Substitutions in a minibinder directed against a bacterial VapC family toxin

The target was a bacterial VapC family toxin of a type II toxin-antitoxin system: MTFLVEALSKHLAPRTEVRRAGEYATVAEAIAAAQKIVDGFLQQNHVPGMDAKALFSHYRDHGEHPFIFRDDDKTLNVPGFNHVYYAMTRAKELCGGK

The starting binder had the sequence: GRVETVSFRQLRVMVAAYGESRDYSSIRRFLEALVREYRKVDPNAETVVVEFEGSSYVLELTPEMIRLIEEAAKLLEQ

In silico complex, binder last:
């Protein structure tokens, strides 16, 4: 049993674009990979003076949105990772890290 | 409009996205249309066709695709 990370990059249905980001032996590895996708975008797009709300909104509109699936149950969304909650938390850290 | 297919991978991500966030309004509208059309098909139908925003979208009704459509229906009822 493995865990598949797929990243949604165009989300105007049904013309969605999905990138296969990786396949991992453990849920922890898959969560780390999904977090790295979000972190990479936020770090690359952070601009001095941008507040957390602006950075999060930019990610939501332009970033890749990762989802994690089990290979033996193709409809299962893995609990314990939510890209919206993670991105909001990380944006606050990047923008208010004093 | 164009006639396009919607793959298992595309529908899977759409269903997961809708389950996690209401911010995907076009996904919600498409899933609503899909569930409506799915409920009209013959039990033995091999495809469902969804007219959406000026185009036609065809989905193959494999067992795994049907499972995704039924999950979408449950999410839409919440």
């Amino acid at each position: 049993m493995t865990f598949l990370v797929e990243a949604l990059s165009k989300h105007l249905a049904p013309r969605t674009e999905v990138r296969r980001a990786g396949e991992y032996a453990t849920v922890a590895e898959a969560i780390a990979a999904a977090q790295k996708i979000v972190d990479g975008f936020l770090q690359q797009n952070h601009v001095p003076g941008m507040d957390a709300k602006a950075l999060f909104s930019h990610y939501r509109d332009h970033g890749e949105h990762p989802f994690i699936f089990r290979d033996d149950d193709k409809t299962l969304n893995v609990p314990g990772f939510n890209h919206v909650y993670y991105a909001m938390t990380r944006a606050k850290e990047l923008c208010g890290g004093k | 409009g164009r006639v396009e297919t919607v793959s298992f991978r595309q529908l899977r991500v759409m269903v997961a996205a809708y389950g996690e966030s209401r911010d995907y309004s076009s996904i919600r509208r498409f899933l609503e249309a899909l569930v409506r059309e799915y409920r009209k098909v013959d039990p033995n139908a091999e495809t469902v066709v969804v007219e959406f925003e000026g185009s036609s979208y065809v989905l193959e009704l494999t067992p795994e695709m049907i499972r995704l459509i039924e999950e979408a229906a449950k999410l839409l009822e919440q």

All structures and binding effects were predicted from modelled interfaces, not measured.

1. The starting binder was the first template, meaning the best design so far. Glu4→Arg/Ala16→Gly/Ala17→Leu replaced a strand residue that paired with target Arg15 and two first-helix alanines lying against target Phe67, with Ala16 also reaching Phe69. Our calculations indicated that this variant strongly disfavored complex formation. No reliable binding mode emerged. Charge repulsion, a more flexible helix or crowding by leucine could each have been responsible.

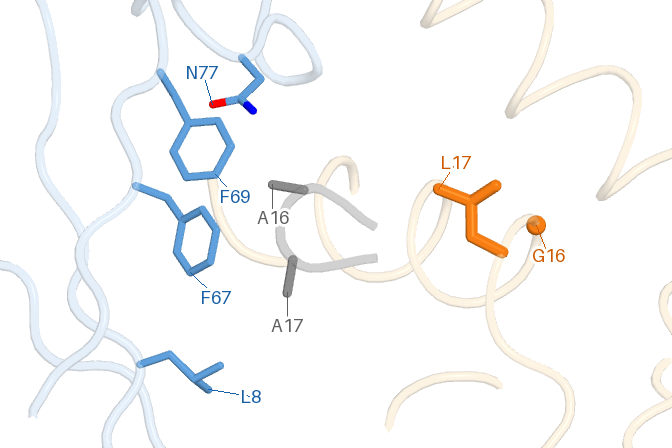
Ala16→Gly/Ala17→Leu superimposed on the template's pose near target Leu8, Phe67, Phe69 and Asn77, with old side chains gray, new ones orange and target residues blue. Only one of the repeated predictions is pictured each time, with dashes for its possible hydrogen bonds; the text counts only contacts that most of the models share.

2. Arg12→Gly/Tyr24→Arg/Phe30→Met altered three binder contacts. Arg12 formed a salt bridge with target Glu6, the loop residue Tyr24 hydrogen-bonded to target His65 and His83, and Phe30 in the second helix rested on target Pro14. In this variant, the predicted association was far weaker than in the template. Its placement was uncertain, plausibly because a charge pair and two aromatic contacts were removed together.

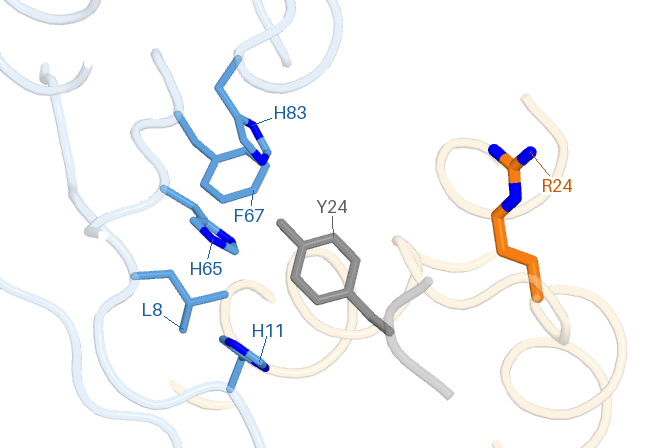
Tyr24→Arg superimposed on the template's pose near target His11, His65 and His83.

3. Arg12→Leu/Tyr57→Pro/Arg67→Ile changed the binder's partners for target Glu6, Pro14 and Asp73, respectively. On the evidence of the model, this was a large loss for binding. The complex could not be modelled convincingly. Aliphatic side chains cannot form salt bridges, and proline may also have distorted the binder's third strand.

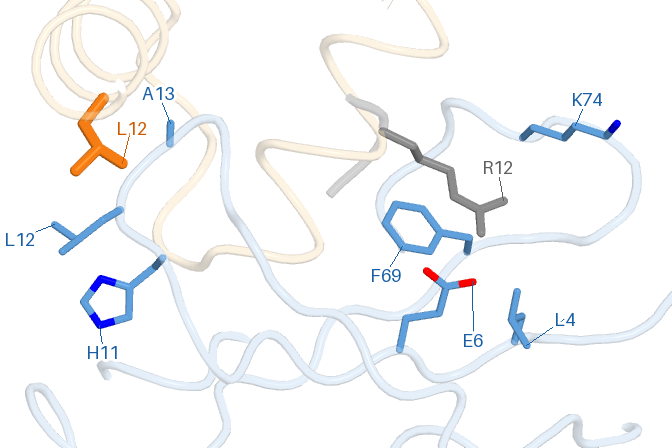
Arg12→Leu superimposed on the template's pose near target Glu6, Phe69 and Lys74.

4. Val13→Gln/Glu20→Pro affected the binder's first helix. Val13 sat among target Leu8, Val18, Phe67 and Phe69, while Glu20 lay against target Phe67 and hydrogen-bonded to Asn77. The computed result pointed to a probable steep loss in affinity. No dependable pose was obtained. An amide would be expected to suit that hydrophobic patch poorly, and proline lacks the backbone NH used in helical hydrogen bonding.

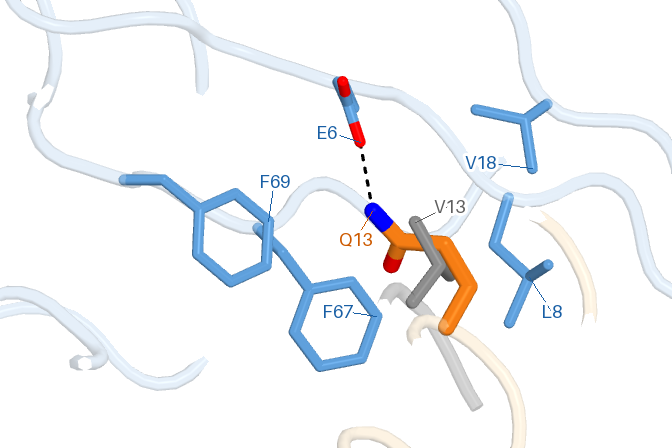
Val13→Gln beside target Leu8, Val18, Phe67 and Phe69.

5. Arg12→Trp/Tyr24→Asp/Phe30→Val returned to the binder residues that engaged target Glu6, the His65 and His83 pair, and Pro14. With these substitutions, the modelled binder appeared to bind much less tightly. Its position was again unresolved. Tryptophan offered bulk without charge, and the other replacements probably lacked the reach of the original rings.

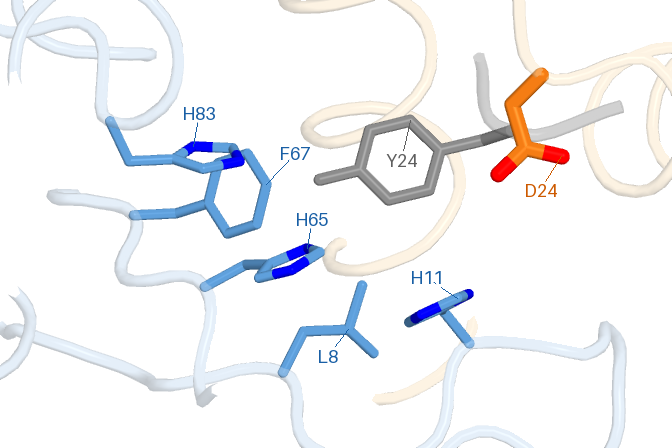
Tyr24→Asp superimposed on the template's pose near target His11, His65 and His83.

6. Glu20→Asn/Arg67→Tyr replaced the glutamate bonded to target Asn77 and a third-helix arginine that engaged target Asp73 and Thr75. The predicted effect on binding was an improvement, and this variant became the template. Binder Asn20 contacted target Asn82 and hydrogen-bonded to His83, while binder Tyr67 leaned against target Lys74. The short, neutral amide may have suited its polar surroundings better, although its contribution was not isolated. The Asp73 salt bridge was evidently dispensable here.

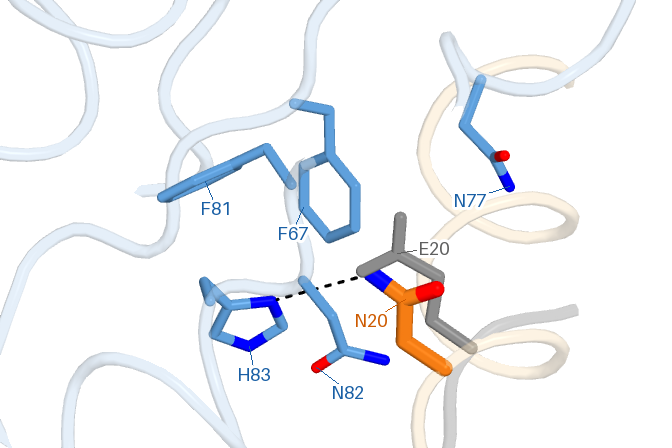
Glu20→Asn beside target Phe67, Asn77, Asn82 and His83.

7. Arg9→Lys/Ala17→Val modified the first helix, where Arg9 paired with target Glu6 and hydrogen-bonded to the backbone of target Val18, and Ala17 faced target Phe67. Our calculations indicated that the pair heavily disfavored complex formation. The model settled on no credible arrangement. Lysine retains the charge but may not bridge both partners as a guanidinium group can, and branched valine may have crowded the aromatic ring.

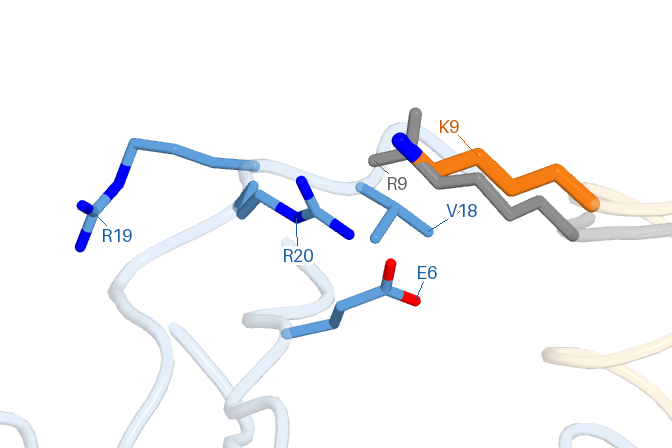
Arg9→Lys beside target Glu6, Val18 and Arg20.

8. Arg2→Glu/Val13→Ala/Tyr38→Phe changed a loop arginine near target Arg15, the valine in the target's hydrophobic patch, and a tyrosine with no persistent target contact. In this variant, the computed association was stronger, and all three substitutions were carried forward. Binder Ala13 only grazed target Leu8, Val18 and Phe67, and neither Glu2 nor Phe38 made a lasting contact. Relief of like-charge repulsion may have helped, as may closer seating of the helix, since binder Asn20 now also lay against target His83.

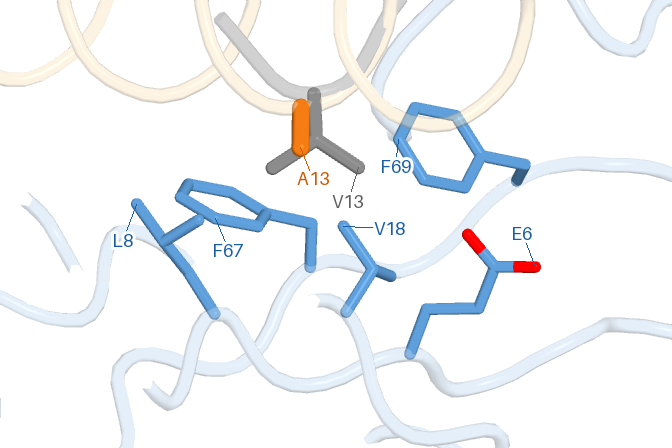
Val13→Ala beside target Leu8, Val18, Phe67 and Phe69.

9. Arg12→Tyr/Ala17→Pro/Tyr67→Leu replaced binder residues contacting, in turn, target Glu6 and the Lys74 backbone, target Phe67, and target Thr75 and Leu76. As modelled, the combination amounted to a major loss for binding. No trustworthy complex was produced. Loss of the arginine's charge was again a plausible cause, but so was a proline within the contact helix.

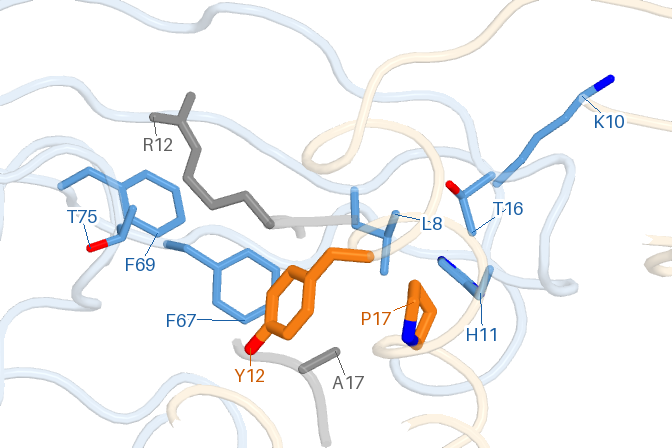
Arg12→Tyr/Ala17→Pro superimposed on the template's pose near target Leu8, Phe67, Phe69 and Thr75.

10. Phe8→Tyr/Ala17→Gly/Glu64→Asp altered a ring lying against target Lys74 and Thr75, the alanine facing target Phe67, and a third-helix glutamate that brushed target Thr75. The prediction suggested a probable large drop in affinity. Binder Asp64 gained a salt bridge with target Lys74, but Tyr8 and Gly17 kept only marginal contact. Given the variants with larger residues at position 17, alanine may have offered the best balance of compactness, contact and helix stability.

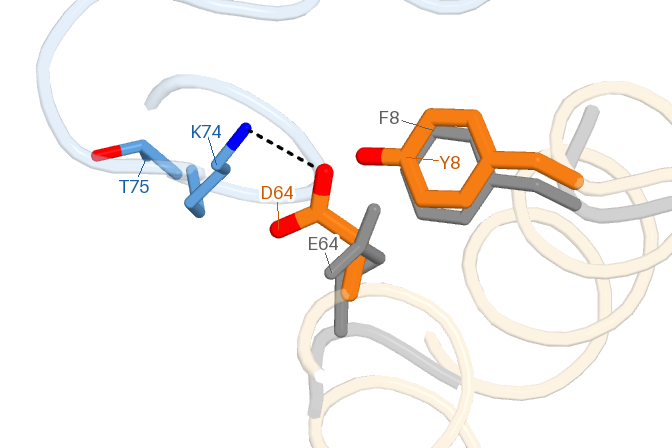
Phe8→Tyr/Glu64→Asp beside target Lys74 and Thr75.

11. Asn20→Gln/Asp23→Glu/Tyr67→Arg replaced the amide bonded to target Asn77 and His83, a loop residue without regular target contact, and the ring against target Thr75 and Leu76. With these substitutions, the binder appeared in the model to bind far less tightly. Binder Gln20 touched target Phe67 and Asn82 but lost both hydrogen bonds, Arg67 reached only target Thr75, and Glu23 remained unengaged. The extra methylene at position 20 may have displaced the amide from its partners.

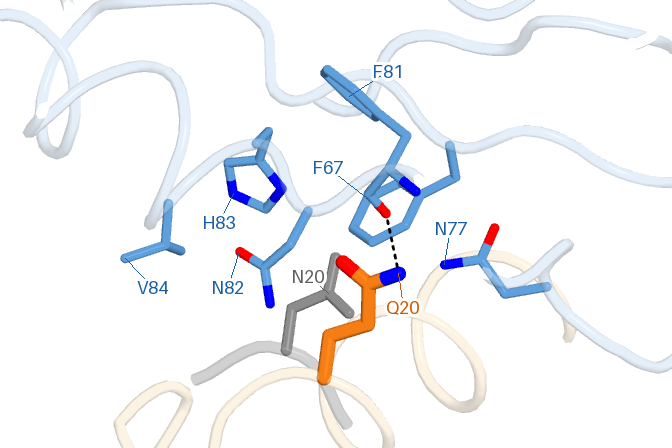
Asn20→Gln beside target Phe67, Asn77, Asn82 and His83.

12. Gly19→Arg/Ser26→Glu changed a first-helix glycine that made no consistent contact and a second-helix serine hydrogen-bonded to the backbone of target Ala13. The computed effect on binding, judged against the template, was a reduction. Binder Arg19 lay along target Leu76, and binder Glu26 touched target Ala13 without the hydrogen bond. Binder Phe30 also lost contact with that alanine. Neither new side chain found a polar partner, which may have left these losses uncompensated in this setting.

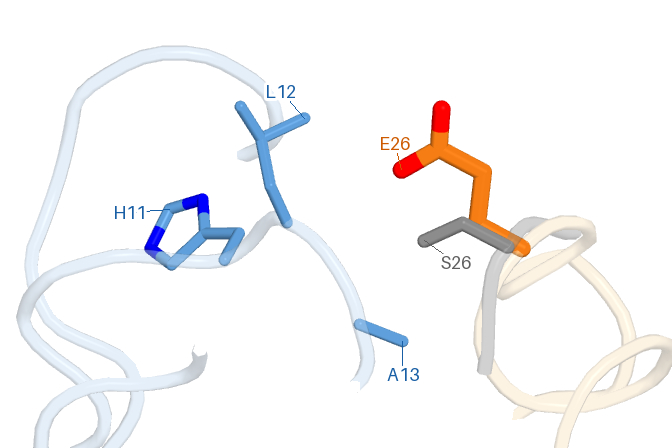
Ser26→Glu beside target His11, Leu12 and Ala13.

13. Ala13→Val/Tyr67→Lys/Glu71→Phe replaced the binder alanine skimming the hydrophobic patch, the tyrosine against target Thr75 and Leu76, and an unengaged third-helix glutamate. Our calculations indicated that this variant greatly disfavored complex formation. Binder Val13 recovered its contacts with target Leu8, Val18, Phe67 and Phe69, and Phe71 reached target Leu76. However, binder Lys67 disengaged and binder Ser55 lost its hydrogen bond to target Arg15. These losses may have mattered more than the added hydrophobic contact.

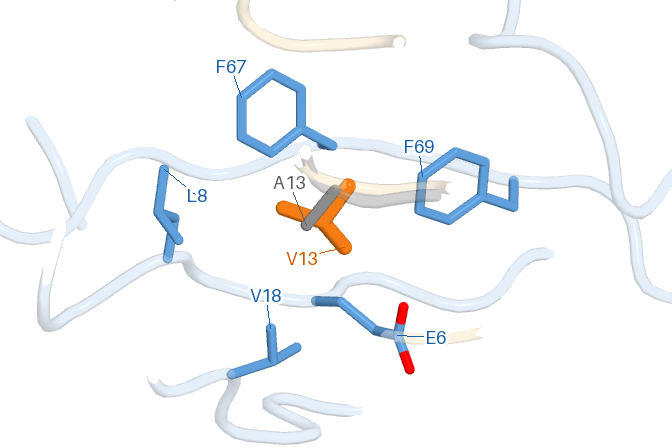
Ala13→Val beside target Leu8, Val18, Phe67 and Phe69.

14. Asn20→His/Phe30→Trp/Tyr57→Arg affected the binder's link to target Asn77 and His83, and two rings resting on target Pro14, of which Tyr57 also hydrogen-bonded to target Arg15. In this variant, the modelled association was much weaker than in the template. Its docking remained uncertain. The larger residues at positions 20 and 30 may have fitted poorly, and arginine would have brought like charge toward target Arg15.

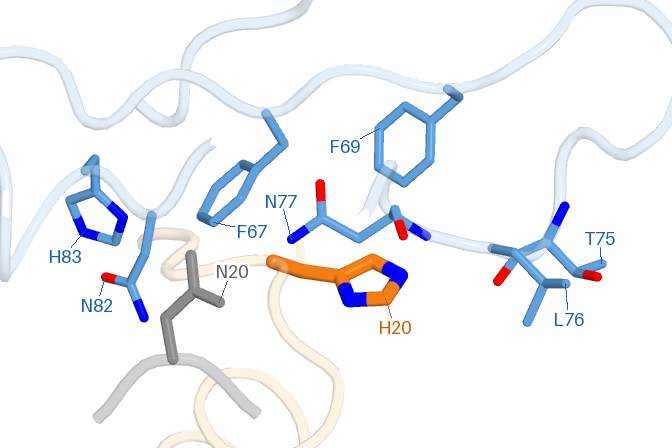
Asn20→His superimposed on the template's pose near target Phe67, Asn77, Asn82 and His83.

15. Ser26→Tyr/Phe30→Met/Glu64→Arg altered the serine bonded to target Ala13, the ring against target Ala13 and Pro14, and the glutamate bordering target Thr75. By the computed comparison, this was a severe loss for binding. Binder Tyr26 contacted target Leu12 and Ala13, and Arg64 paired with target Asp73, but Met30 made no lasting contact. Binder Glu4, Val6 and Met14 also lost contacts along target Ala13 to Arg15, suggesting that the grip on this loop had loosened.

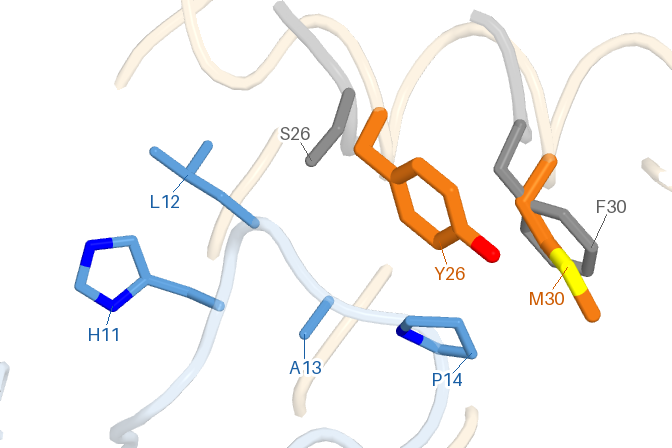
Ser26→Tyr/Phe30→Met beside target Leu12, Ala13 and Pro14.

16. Gly19→Arg/Ser55→Val/Tyr67→Thr replaced the unengaged glycine, a third-strand serine hydrogen-bonded to target Arg15, and the tyrosine against target Thr75 and Leu76. The model pointed to a probable gain in affinity, and the variant became the template. Binder Arg19 hydrogen-bonded to both the side chain and backbone of target Asn77. Val55 only grazed target Arg15, and Thr67 kept contact with target Thr75. Arg19 had lacked these bonds in variant 12, so the smaller residue at position 67 may have given it room.

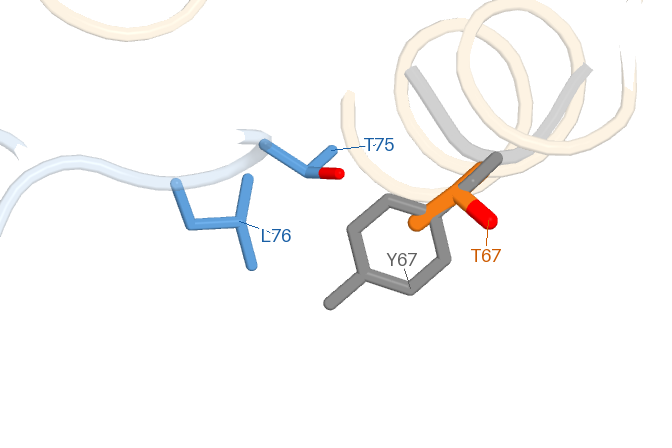
Tyr67→Thr beside target Thr75 and Leu76.

17. Asn20→Gln/Tyr57→Phe/Lys74→Arg conservatively changed the binder amide at target Asn82 and His83, the tyrosine at target Pro14 and Arg15, and a third-helix lysine without persistent contact. With these substitutions, predicted binding was far less tight. Binder Gln20 hydrogen-bonded to target His83 and the Phe81 backbone, while binder Arg74 remained unengaged. Phe57 stayed against target Pro14 but could not bond to Arg15. The missing hydroxyl or the repositioned amide may have been costly, though the contacts did not readily explain so large a decline.

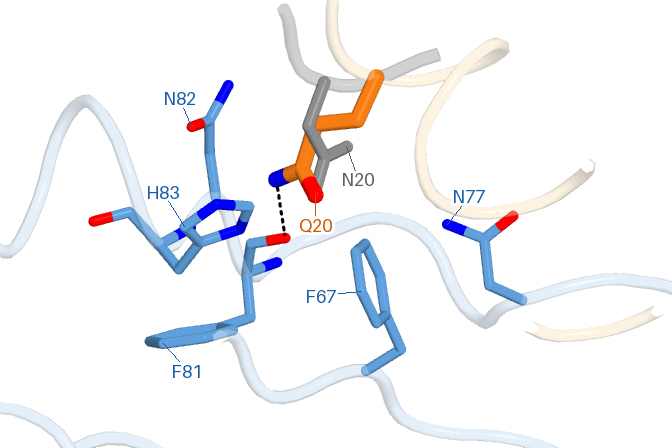
Asn20→Gln beside target Phe67, Phe81, Asn82 and His83.

18. Met14→Leu/Ser26→Glu replaced a first-helix methionine lying against target Ala13, Pro14 and Thr16, and the serine bonded to the target Ala13 backbone. The predicted effect on binding was an improvement, and both substitutions were retained. Binder Leu14 contacted target His11, Leu12 and Thr16, and Glu26 met target Leu12. Binder Val6, Gln10 and Ile27 lost contacts with the same loop, while Glu2, Glu4 and Gln10 gained others. Because Glu26 had also appeared in the less favorable variant 12, the benefit may have depended on leucine reseating this loop.

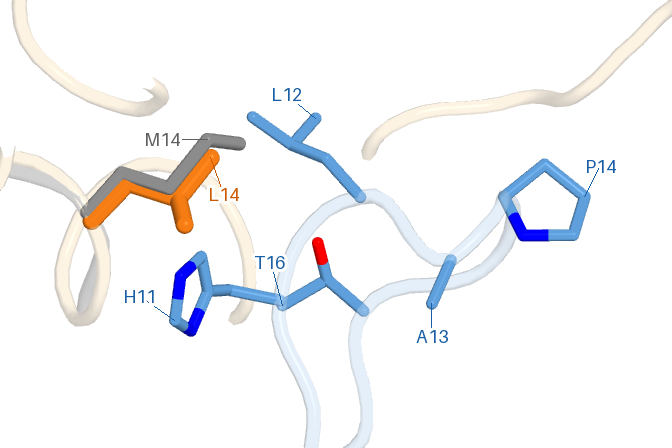
Met14→Leu beside target His11, Leu12, Pro14 and Thr16.

Variant 18 was the best design overall, with a confidently modelled interface and far better predicted binding than the starting binder. It carried Arg2→Glu/Val13→Ala/Met14→Leu/Gly19→Arg/Glu20→Asn/Ser26→Glu/Tyr38→Phe/Ser55→Val/Arg67→Thr.

Its sequence was: GEVETVSFRQLRALVAAYRNSRDYSEIRRFLEALVREFRKVDPNAETVVVEFEGVSYVLELTPEMITLIEEAAKLLEQ

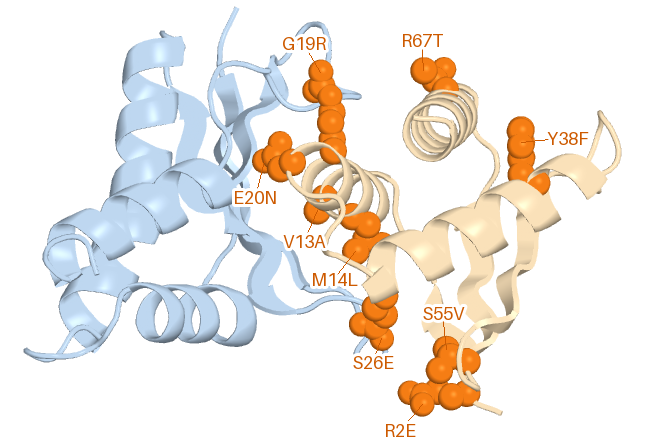
The whole final complex, with the target pale blue, the binder pale orange and side chains that differ from the start shown as orange spheres.

Since no substitution was tested alone, the preferences at individual positions remained inferences. The predictions favored a first helix presenting arginines at binder positions 9 and 12 to target Glu6, and alanines at 13, 16 and 17 to the hydrophobic surface around target Phe67. Beyond these, they favored Arg19 and the short amide of Asn20 against target Asn77, with Asn20 also engaging target Asn82 and His83, and the ring and hydroxyl of Tyr24 against target His65 and His83. The target loop from His11 to Thr16 was best served by the binder's aliphatic Leu14 and aromatic Phe30 and Tyr57, with no positive charge at position 2.

The predictions disfavored variants that removed either Glu6-facing arginine, replaced Ala17 or Asn20, altered the rings at 24, 30 or 57, or put proline into the contact helix or strand. New salt bridges from binder position 64 did not rescue the variants that carried them. Overall, the models favored compact side chains on the target's hydrophobic face, flanked by polar groups of the right length to reach their partners.